# Designing a minibinder for a helical face of RGA4

The surface this binder covers is a stretch of helix and the loop leading into it, with exposed leucines flanked by basic side chains and a histidine. It belongs to disease resistance protein RGA4 from Sesamum angustifolium, and the sequence shown may be just one domain. All structures and binding outcomes here are computed predictions, not laboratory measurements.

Target: MSIIIVSALVRTVFGTLSSAALREIGAIWGLQDDLESLESVFCTIQLVLQDAEIKQRKSLAIQNWLLKLKDVAYDAENVLDRIATFGLRRRADSERGVQHKLTSFLSGKNPLLFRLKMVHEVRKIKKKLGDIADERLKFHLGEVLWKIDLERHQRAERRVQ

Starting binder: SDEEEFKRHFEAFLENDDDLDDEEQLRTFYRRFAEAIGADPDDEDVLERQRELFEKYAEEYLQ

Predicted complex (target, then binder):
């Protein structure tokens, strides 16, 4: 019996989504709405993730759901990291005065080709993740982050007074 | 028409699962299209036309 754990991977995805390099390229490529949507869907999933990771022991359906989520989260991290790395390399090349020409296009250092492939992958991931998020509703999973934040807020208000 | 055939090849290119790097995939894509229309894949006019069409459909996709 294999237990599926995804929470560390999801945290890594949030780290990459927050990176300056990714946010810069996202703005340049017109991906800001897509990236914000991805972040929002991962946040929604995160609310129930702790409960799902516990309940999978008694539900094959929850375990399969976590497996699908793990695969999509891994793909998301890969794609987002590649985009962020491209942004870092683009900045370094600009500082050296490297110019892109027709031959660079054919050599595979074509920014249009890379942008096209990455945008396509982001769109595929967004669709898959949306379907996974919708499926969570069938499992009646408890939301942890929201309850914890409310309790912390209430304690903080009493302490200040 | 050659443009409609290019669009079909372009759409297949986006869905391509090959492990080739992006440069090799693009070169393979251009070669296959040139051969499909009976053109010389190394002809500079053919390469320029293919680049124009690729940019056109990439821009449409990225809108």
């Amino acid at each position: 019996m294999s237990i599926i754990i995804v929470s560390a991977l999801v945290r890594t995805v949030f780290g990459t989504l927050s990176s300056a390099a990714l946010r810069e390229i996202g703005a340049i490529w017109g991906l800001q709405d897509d990236l914000e949507s991805l972040e929002s869907v991962f946040c929604t999933i995160q609310l129930v993730l702790q409960d799902a990771e516990i309940k999978q022991r008694k539900s094959l359906a929850i375990q399969n759901w976590l497996l699908k989520l793990k695969d999509v989260a891994y793909d998301a991290e890969n794609v987002l990291d590649r985009i962020a790395t491209f942004g870092l390399r683009r900045r370094a090349d600009s500082e050296r005065g490297v110019q892109h020409k027709l031959t660079s296009f054919l050599s595979g250092k074509n920014p249009l080709l890379f942008r096209l492939k990455m945008v396509h992958e982001v769109r595929k991931i967004k669709k898959k993740l949306g379907d996974i998020a919708d499926e969570r509703l069938k499992f009646h999973l408890g939301e942890v982050l929201w309850k914890i934040d409310l309790e912390r807020h209430q304690r903080a208000e009493r302490r200040v007074q | 028409s050659d443009e409609e055939e290019f669009k079909r090849h372009f759409e297949a290119f986006l869905e391509n699962d090959d492990d080739l790097d992006d440069e090799e995939q693009l070169r393979t894509f251009y070669r296959r299209f040139a051969e499909a229309i009976g053109a010389d894949p190394d002809d500079e006019d053919v390469l320029e036309r293919q680049r124009e069409l690729f940019e056109k459909y990439a821009e449409e996709y990225l809108q």

The binder has 63 residues in three helices, so residues numbered above 100 always belong to the target. All mutations are in the binder. Each variant is built on the current lead, the best design so far, and compared with it.

## The helical face and its edges

Problem 1. Binder Leu14, in helix 1, rests against target Leu116 and His120. In helix 2, Glu23 contacts Gly108 and Leu26 grazes Leu113. Is Leu14→Ser/Glu23→Thr/Leu26→Val a predicted improvement over the current lead?

Solution. No, it is a large predicted step backward, with no reliable bound structure. All three side chains shrink, and small, polar serine may leave target Leu116 poorly covered.

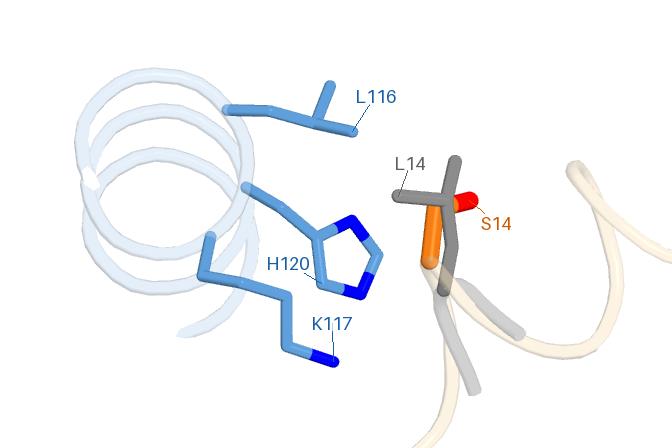
Leu14→Ser near target Leu116, Lys117 and His120, with the old side chain gray, the new one orange and target residues blue. These views use one predicted model apiece and draw its polar contacts as dashes; a bond that most other predictions lack is treated as absent in the text.

Problem 2. In helix 3, binder Tyr61 lies against target Leu116 and His120, hydrogen-bonds to His120 and makes a backbone hydrogen bond with Arg123. Leu14 shares Leu116 and His120. What would you anticipate from Leu14→Met/Tyr61→Asn?

Solution. A decline in predicted binding. Met14 keeps the leucine's contacts and adds a backbone hydrogen bond with His120, but Asn61 only brushes Leu116 and Arg123. Losing the ring and its hydrogen bonds is the likelier cost.

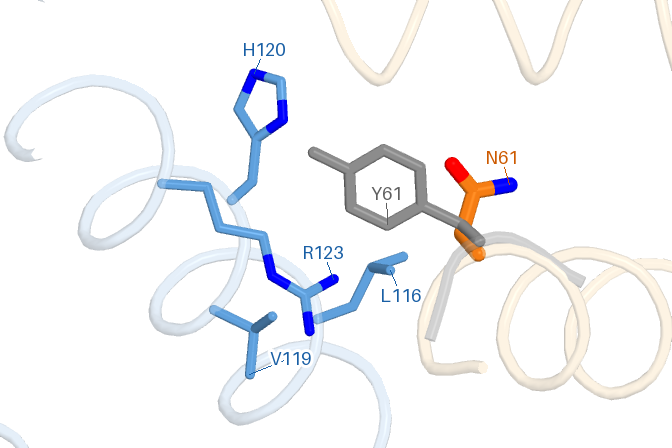
Tyr61→Asn near target Leu116, Val119, His120 and Arg123.

Problem 3. Binder Asp22 contacts target Leu113, Leu62 nestles against Arg115, Leu116 and Val119, and terminal Gln63 skims Arg123. Does Asp22→Tyr/Leu62→Asp/Gln63→Tyr leave the modelled target more firmly bound?

Solution. No, far less firmly, and no trustworthy complex is predicted. Asp62 puts a charge where a leucine meets mostly nonpolar surface, a plausible penalty, though either tyrosine could contribute.

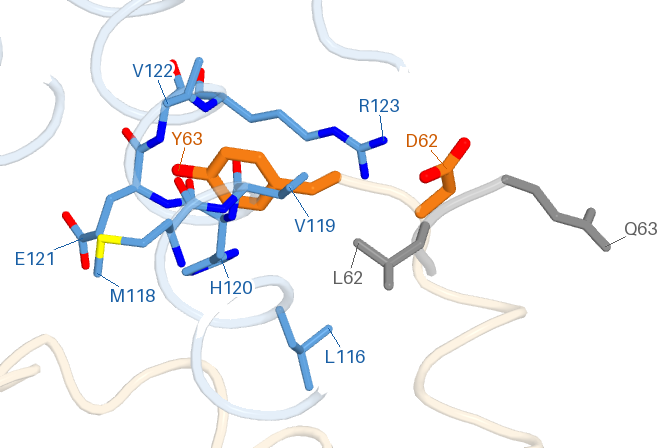
Leu62→Asp/Gln63→Tyr, overlaid on the lead's pose, near target Leu116, Val119 and Arg123.

Problem 4. Binder Glu11 has no persistent target contact, and Glu55 just reaches target Leu112. Does Glu11→Met/Glu55→Leu impair predicted binding?

Solution. No, predicted binding is about the same, and the lead stays. Met11 grazes His120 and Leu55 grazes Leu112, probably too lightly for their hydrophobicity to count. Binder Glu15 gains contact with Lys124, while Phe13 loses its backbone hydrogen bond with Lys117 and Phe54 leaves Leu112.

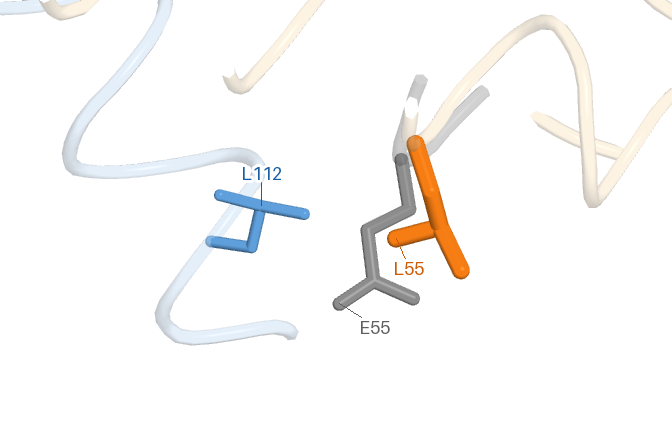
Glu55→Leu beside target Leu112.

Problem 5. Binder Leu26 lightly touches target Leu113, while Arg51, in helix 3, has no regular partner on the target. Choose a label for the predicted effect of Leu26→Glu/Arg51→Pro: beneficial, detrimental or neutral.

Solution. Strongly detrimental, with no dependable docking predicted. Proline inside a helix interrupts backbone hydrogen bonding, and glutamate suits a leucine neighbor poorly. Either could be responsible.

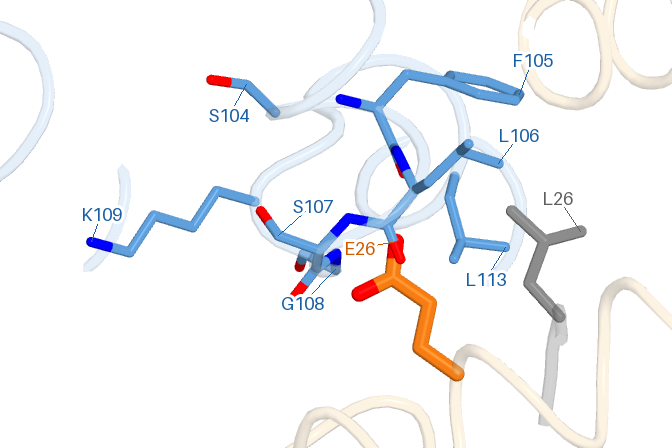
Leu26→Glu, overlaid on the lead's pose, near target Gly108, Lys109 and Leu113.

## Around the target loop and the nearby leucines

Problem 6. Binder Phe13 lies against target Leu113 and Lys117, making a backbone hydrogen bond with the lysine. Glu23 meets Gly108, and Phe54 covers Leu112 and Leu116. Is Phe13→Ile/Glu23→Leu/Phe54→Lys a predicted improvement?

Solution. No, predicted binding is much worse and the pose uncertain. A charged lysine facing two target leucines is a natural suspect, but it is not tested alone.

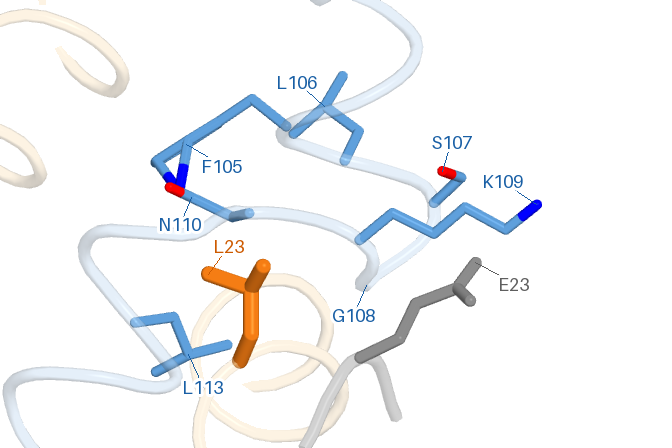
Glu23→Leu, overlaid on the lead's pose, near target Ser107, Gly108 and Lys109.

Problem 7. Binder Glu23 touches target Gly108, while Tyr61 and Leu62 together span Arg115, Leu116, Val119, His120 and Arg123. What would you expect from Glu23→Leu/Tyr61→Arg/Leu62→Phe?

Solution. A steep predicted decline, without a convincing bound arrangement. Arg61 may be repelled by the target's arginines, and Phe62 may be too bulky for the leucine's place.

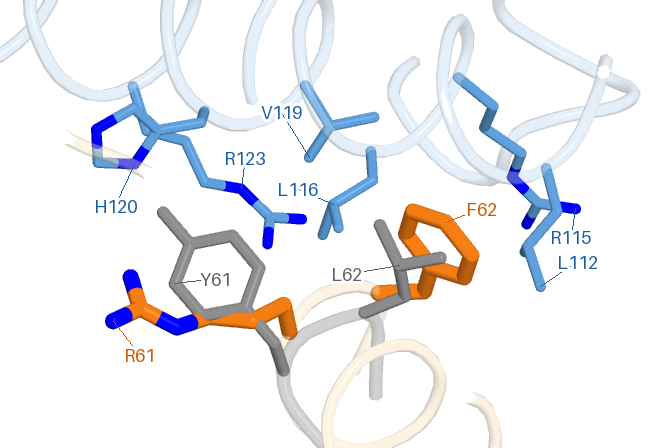
Tyr61→Arg/Leu62→Phe near target Arg115, Leu116, His120 and Arg123.

Problem 8. Binder Phe10 sits on target Leu116, Glu23 sits on Gly108, and Arg51 has no stable contact. Is Phe10→Ile/Glu23→Phe/Arg51→Leu predicted to hold the target more firmly?

Solution. No, less firmly in the prediction. Phe23 contacts Ser107 and Gly108, Leu51 reaches Phe105, and binder Asp17 gains a salt bridge with Lys124. However, Ile10 leaves Leu116 and only skims Leu113, and Asp22 loses Leu113. The peripheral gains apparently do not repay these losses.

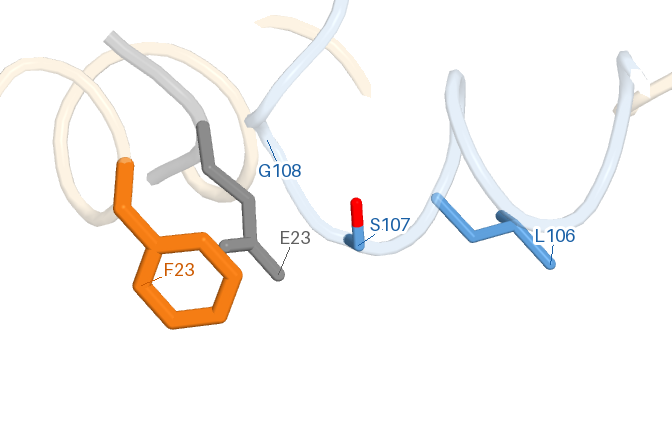
Glu23→Phe beside target Leu106, Ser107 and Gly108.

Problem 9. In helix 3, binder Glu44 makes no lasting target contact and Glu55 brushes target Leu112. Does Glu44→Pro/Glu55→Arg impair predicted binding?

Solution. No, predicted binding is essentially intact, and the lead is unchanged. Pro44 stays clear of the target and Arg55 still brushes Leu112, although Phe54 loses that leucine. Position 55 seems indifferent to charge, and Pro44 is probably tolerated because it falls near the start of its helix.

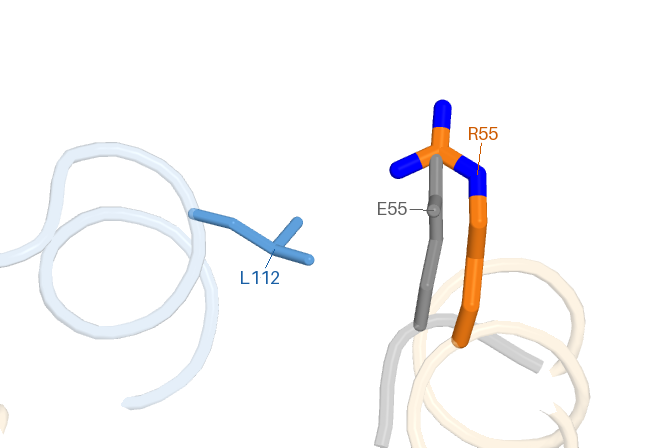
Glu55→Arg beside target Leu112.

Problem 10. Binder Leu14 and Tyr61 both cover target Leu116 and His120, with the tyrosine hydrogen-bonding to His120 and Arg123. Arg51 lacks a steady partner. Is Leu14→Ala/Arg51→Phe/Tyr61→Phe predicted to be beneficial, detrimental or neutral?

Solution. Heavily detrimental, with no credible complex predicted. Alanine removes most of the leucine's packing surface and Phe61 lacks the hydroxyl, so the hold on His120 may weaken from both sides.

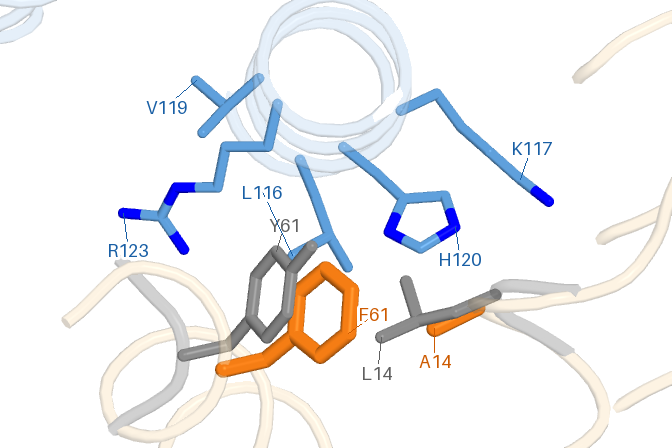
Leu14→Ala/Tyr61→Phe, overlaid on the lead's pose, near target Leu116, His120 and Arg123.

Problem 11. Binder Glu23 rests on target Gly108, and Glu55 is at the fringe of Leu112. Is Glu23→Tyr/Glu55→Met a predicted improvement?

Solution. No, it is a major predicted setback, leaving the binder's placement uncertain. Position 55 accepts leucine and arginine in other variants, so suspicion falls on Tyr23. Losing an acid near a basic surface could matter, but the contacts do not explain so large a drop.

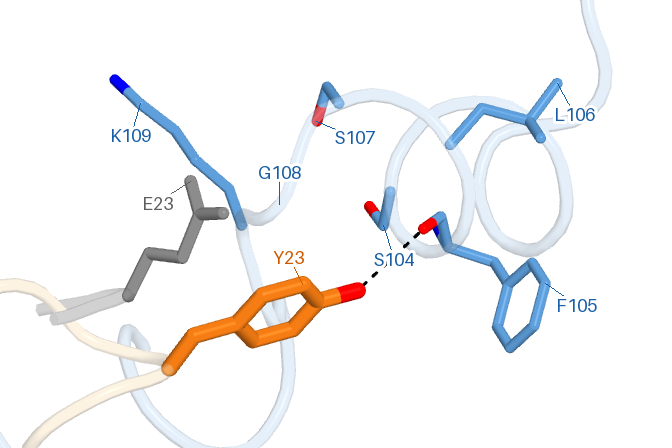
Glu23→Tyr near target Ser107, Gly108 and Lys109.

## Around target His120 and Leu113

Problem 12. Binder Glu15, in helix 1, hydrogen-bonds to target His120. Glu52 and Tyr57, in helix 3, make no consistent target contact. What would you anticipate from Glu15→Asp/Glu52→Arg/Tyr57→Val?

Solution. An improvement in predicted binding, and this variant becomes the current lead. Asp15 keeps the hydrogen bond, packs against His120 and forms a salt bridge with Lys124. The shorter acid seems well placed, despite nearing the like charge of Glu121 and despite Phe13 losing its Lys117 contacts. Arg52 and Val57 remain off the target but could help indirectly, so the credit cannot be assigned.

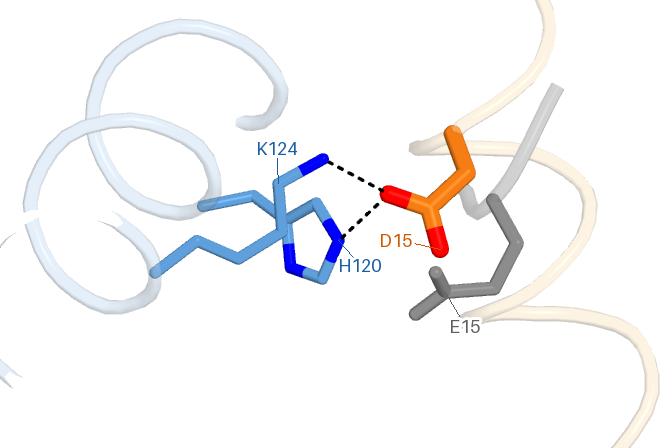
Glu15→Asp beside target His120 and Lys124.

Problem 13. In the new lead, binder Phe10 and Ala58 contact target Leu116, while Tyr61 packs against His120 and hydrogen-bonds with it and Arg123. Does Phe10→Met/Ala58→His/Tyr61→Asp give a firmer predicted grip?

Solution. No, a far weaker one is predicted. His58 reaches Leu112 and Leu116, but Met10 loses steady contact and Asp61 makes only a backbone hydrogen bond with Arg115. Binder Leu62 also leaves Leu116, and Phe13 leaves Leu113. Removing two rings while enlarging Ala58 probably disrupts the central packing.

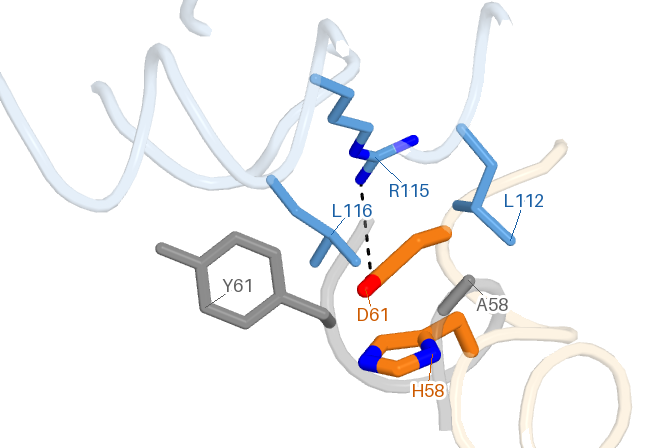
Ala58→His/Tyr61→Asp near target Leu112, Arg115 and Leu116, with the previous binder overlaid on the new pose.

Problem 14. Binder Glu11 skims target His120, while Tyr61 leans on that histidine and hydrogen-bonds with it and Arg123. Does Glu11→Asp/Tyr61→Ser impair predicted binding?

Solution. Yes, predicted binding is impaired. Asp11 still skims His120, and Ser61 keeps the backbone bond with Arg123 but loses the histidine. A hydroxyl seems insufficient without the ring to extend its reach and supply packing.

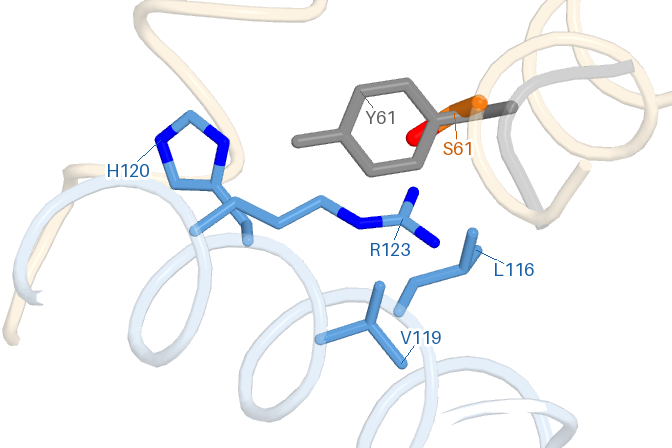
Tyr61→Ser near target Leu116, Val119, His120 and Arg123.

Problem 15. Binder Asp22 hydrogen-bonds to the backbone of target Asn110 and contacts Asn110 and Leu113. Gln63 grazes Arg123. Label the predicted effect of Asp22→Asn/Gln63→Phe: beneficial, detrimental or neutral.

Solution. Detrimental to predicted binding. Asn22 retains Leu113 but loses Asn110, and Phe63 merely brushes Arg115. A carboxylate accepts backbone hydrogen bonds more strongly than an amide does, which may explain the loss.

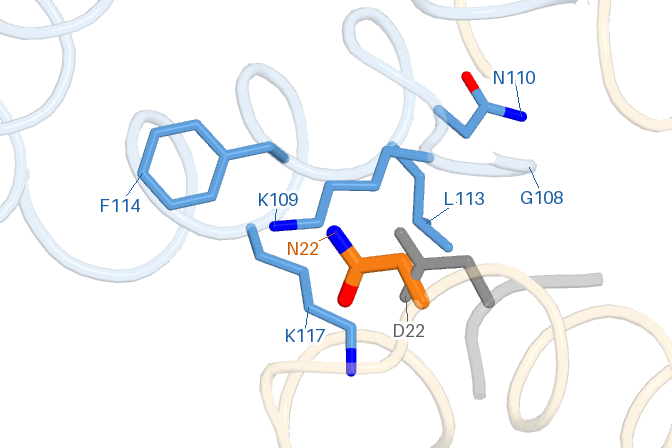
Asp22→Asn near target Lys109, Asn110, Leu113 and Lys117.

Problem 16. Binder Glu11 grazes target His120, Asp15 engages His120 and Lys124, and Leu62 contacts Arg115, Leu116 and Val119. Is Glu11→Ile/Asp15→Lys/Leu62→Ile a predicted improvement?

Solution. No, it is a predicted step backward, and the pose shifts. Ile62 keeps the leucine's partners and adds a backbone hydrogen bond with Arg123, while Ile11 has no regular contact. Lys15 loses the salt bridge and hydrogen bond, and binder Asp22 trades Asn110 for a salt bridge with Lys117. Charge reversal beside target Lys124 is the likeliest cause.

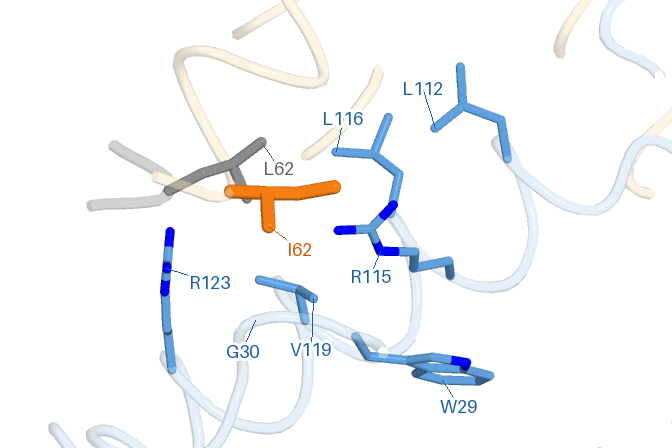
Leu62→Ile near target Arg115, Leu116, Val119 and Arg123.

Problem 17. Binder Glu11 lightly meets target His120, Asp15 bonds with His120 and Lys124, and Phe54 rests on Leu116. What would you expect from Glu11→Lys/Asp15→Phe/Phe54→Leu?

Solution. A sharp predicted decline, with no well-defined complex. Phe15 cannot form the acid's salt bridge, Lys11 adds positive charge near a basic patch, and Leu54 offers less surface. Their shares cannot be separated.

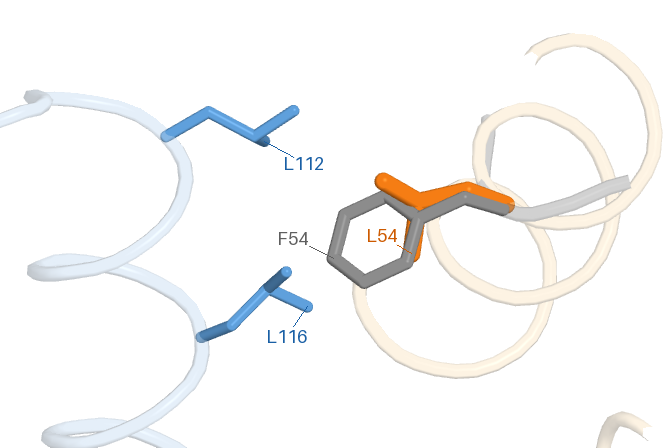
Phe54→Leu, overlaid on the lead's pose, near target Leu112 and Leu116.

Problem 18. Binder Asp15 and Tyr61 both hydrogen-bond to target His120, and they also engage Lys124 and Arg123, respectively. Does Asp15→Pro/Tyr61→Trp leave the modelled target more firmly bound?

Solution. No, much less firmly in the prediction. Trp61 packs against Leu116 and His120 and keeps the Arg123 backbone bond, but neither new residue hydrogen-bonds to His120. Pro15 contacts Leu113 instead, suggesting a distorted or displaced helix 1, and Asp22 loses its bond to Asn110.

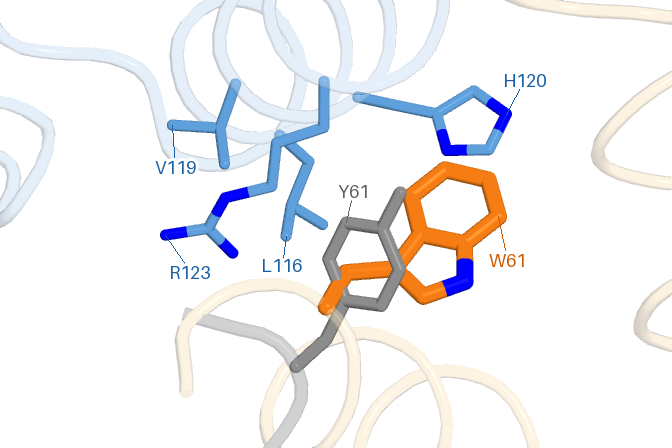
Tyr61→Trp near target Leu116, Val119, His120 and Arg123.

Problem 19. Binder Glu11 brushes target His120, and Phe13 lies against Leu113. Does Glu11→Met/Phe13→Leu impair predicted binding?

Solution. No, predicted binding improves, and both mutations are carried forward. Met11 still only brushes His120. Leu13 keeps Leu113, and binder Leu26 now packs there too. The smaller side chain may let helix 2 settle closer. Met11 also appears in an earlier neutral variant, which points toward Leu13 without isolating it.

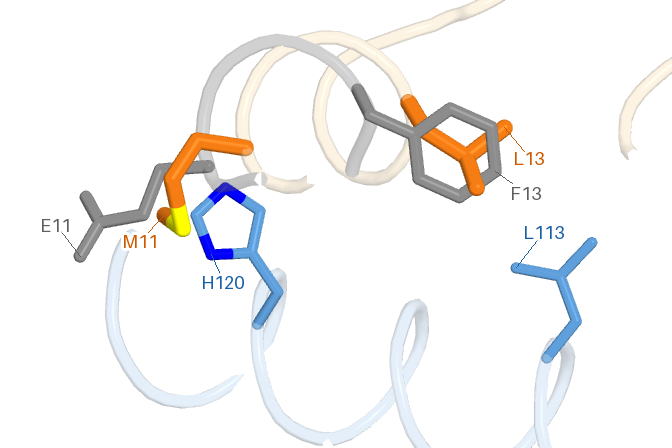
Glu11→Met/Phe13→Leu beside target Leu113 and His120.

## What this target wants from a binder

The best design overall carries Glu11→Met/Phe13→Leu/Glu15→Asp/Glu52→Arg/Tyr57→Val. It is predicted to bind far better than the starting binder, with a confidently modelled interface.

Final binder: SDEEEFKRHFMALLDNDDDLDDEEQLRTFYRRFAEAIGADPDDEDVLERQRRLFEKVAEEYLQ

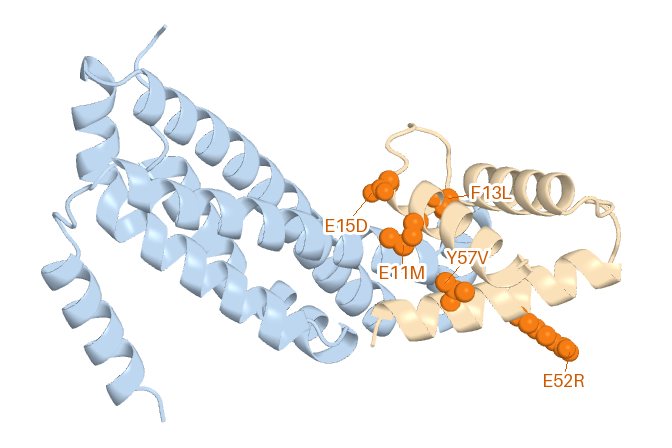
The final complex, with the target pale blue, the binder pale orange and side chains that differ from the start as orange spheres.

The predictions favor a nonpolar center. Binder Phe10, Leu14, Phe54, Ala58 and Leu62 surround target Leu116, while Leu13 and Leu26 cover Leu113. The favored pattern is rings at 10 and 54, a small residue at 58 and medium aliphatic side chains at the rest.

Around that center they favor specific polar partners. Binder Tyr61 offers target His120 both a ring and a hydroxyl, and every variant replacing it fares worse. Asp15 supplies a short acid for His120 and Lys124. At the other end, Asp22 bonds to the backbone of target Asn110, and Gln25 hydrogen-bonds to Lys117. Glu23 also seems worth keeping, for reasons the contacts leave unclear.

The predictions disfavor charges at binder positions 26, 54 and 62, very small residues at 14, loss of the acids at 15 and 22, and proline at 15 or 51. Positions 11, 44 and 55 appear more tolerant, and extra hydrophobic contact at the rim does not by itself promise a gain. Every variant combines mutations, so each preference for a single position remains an inference.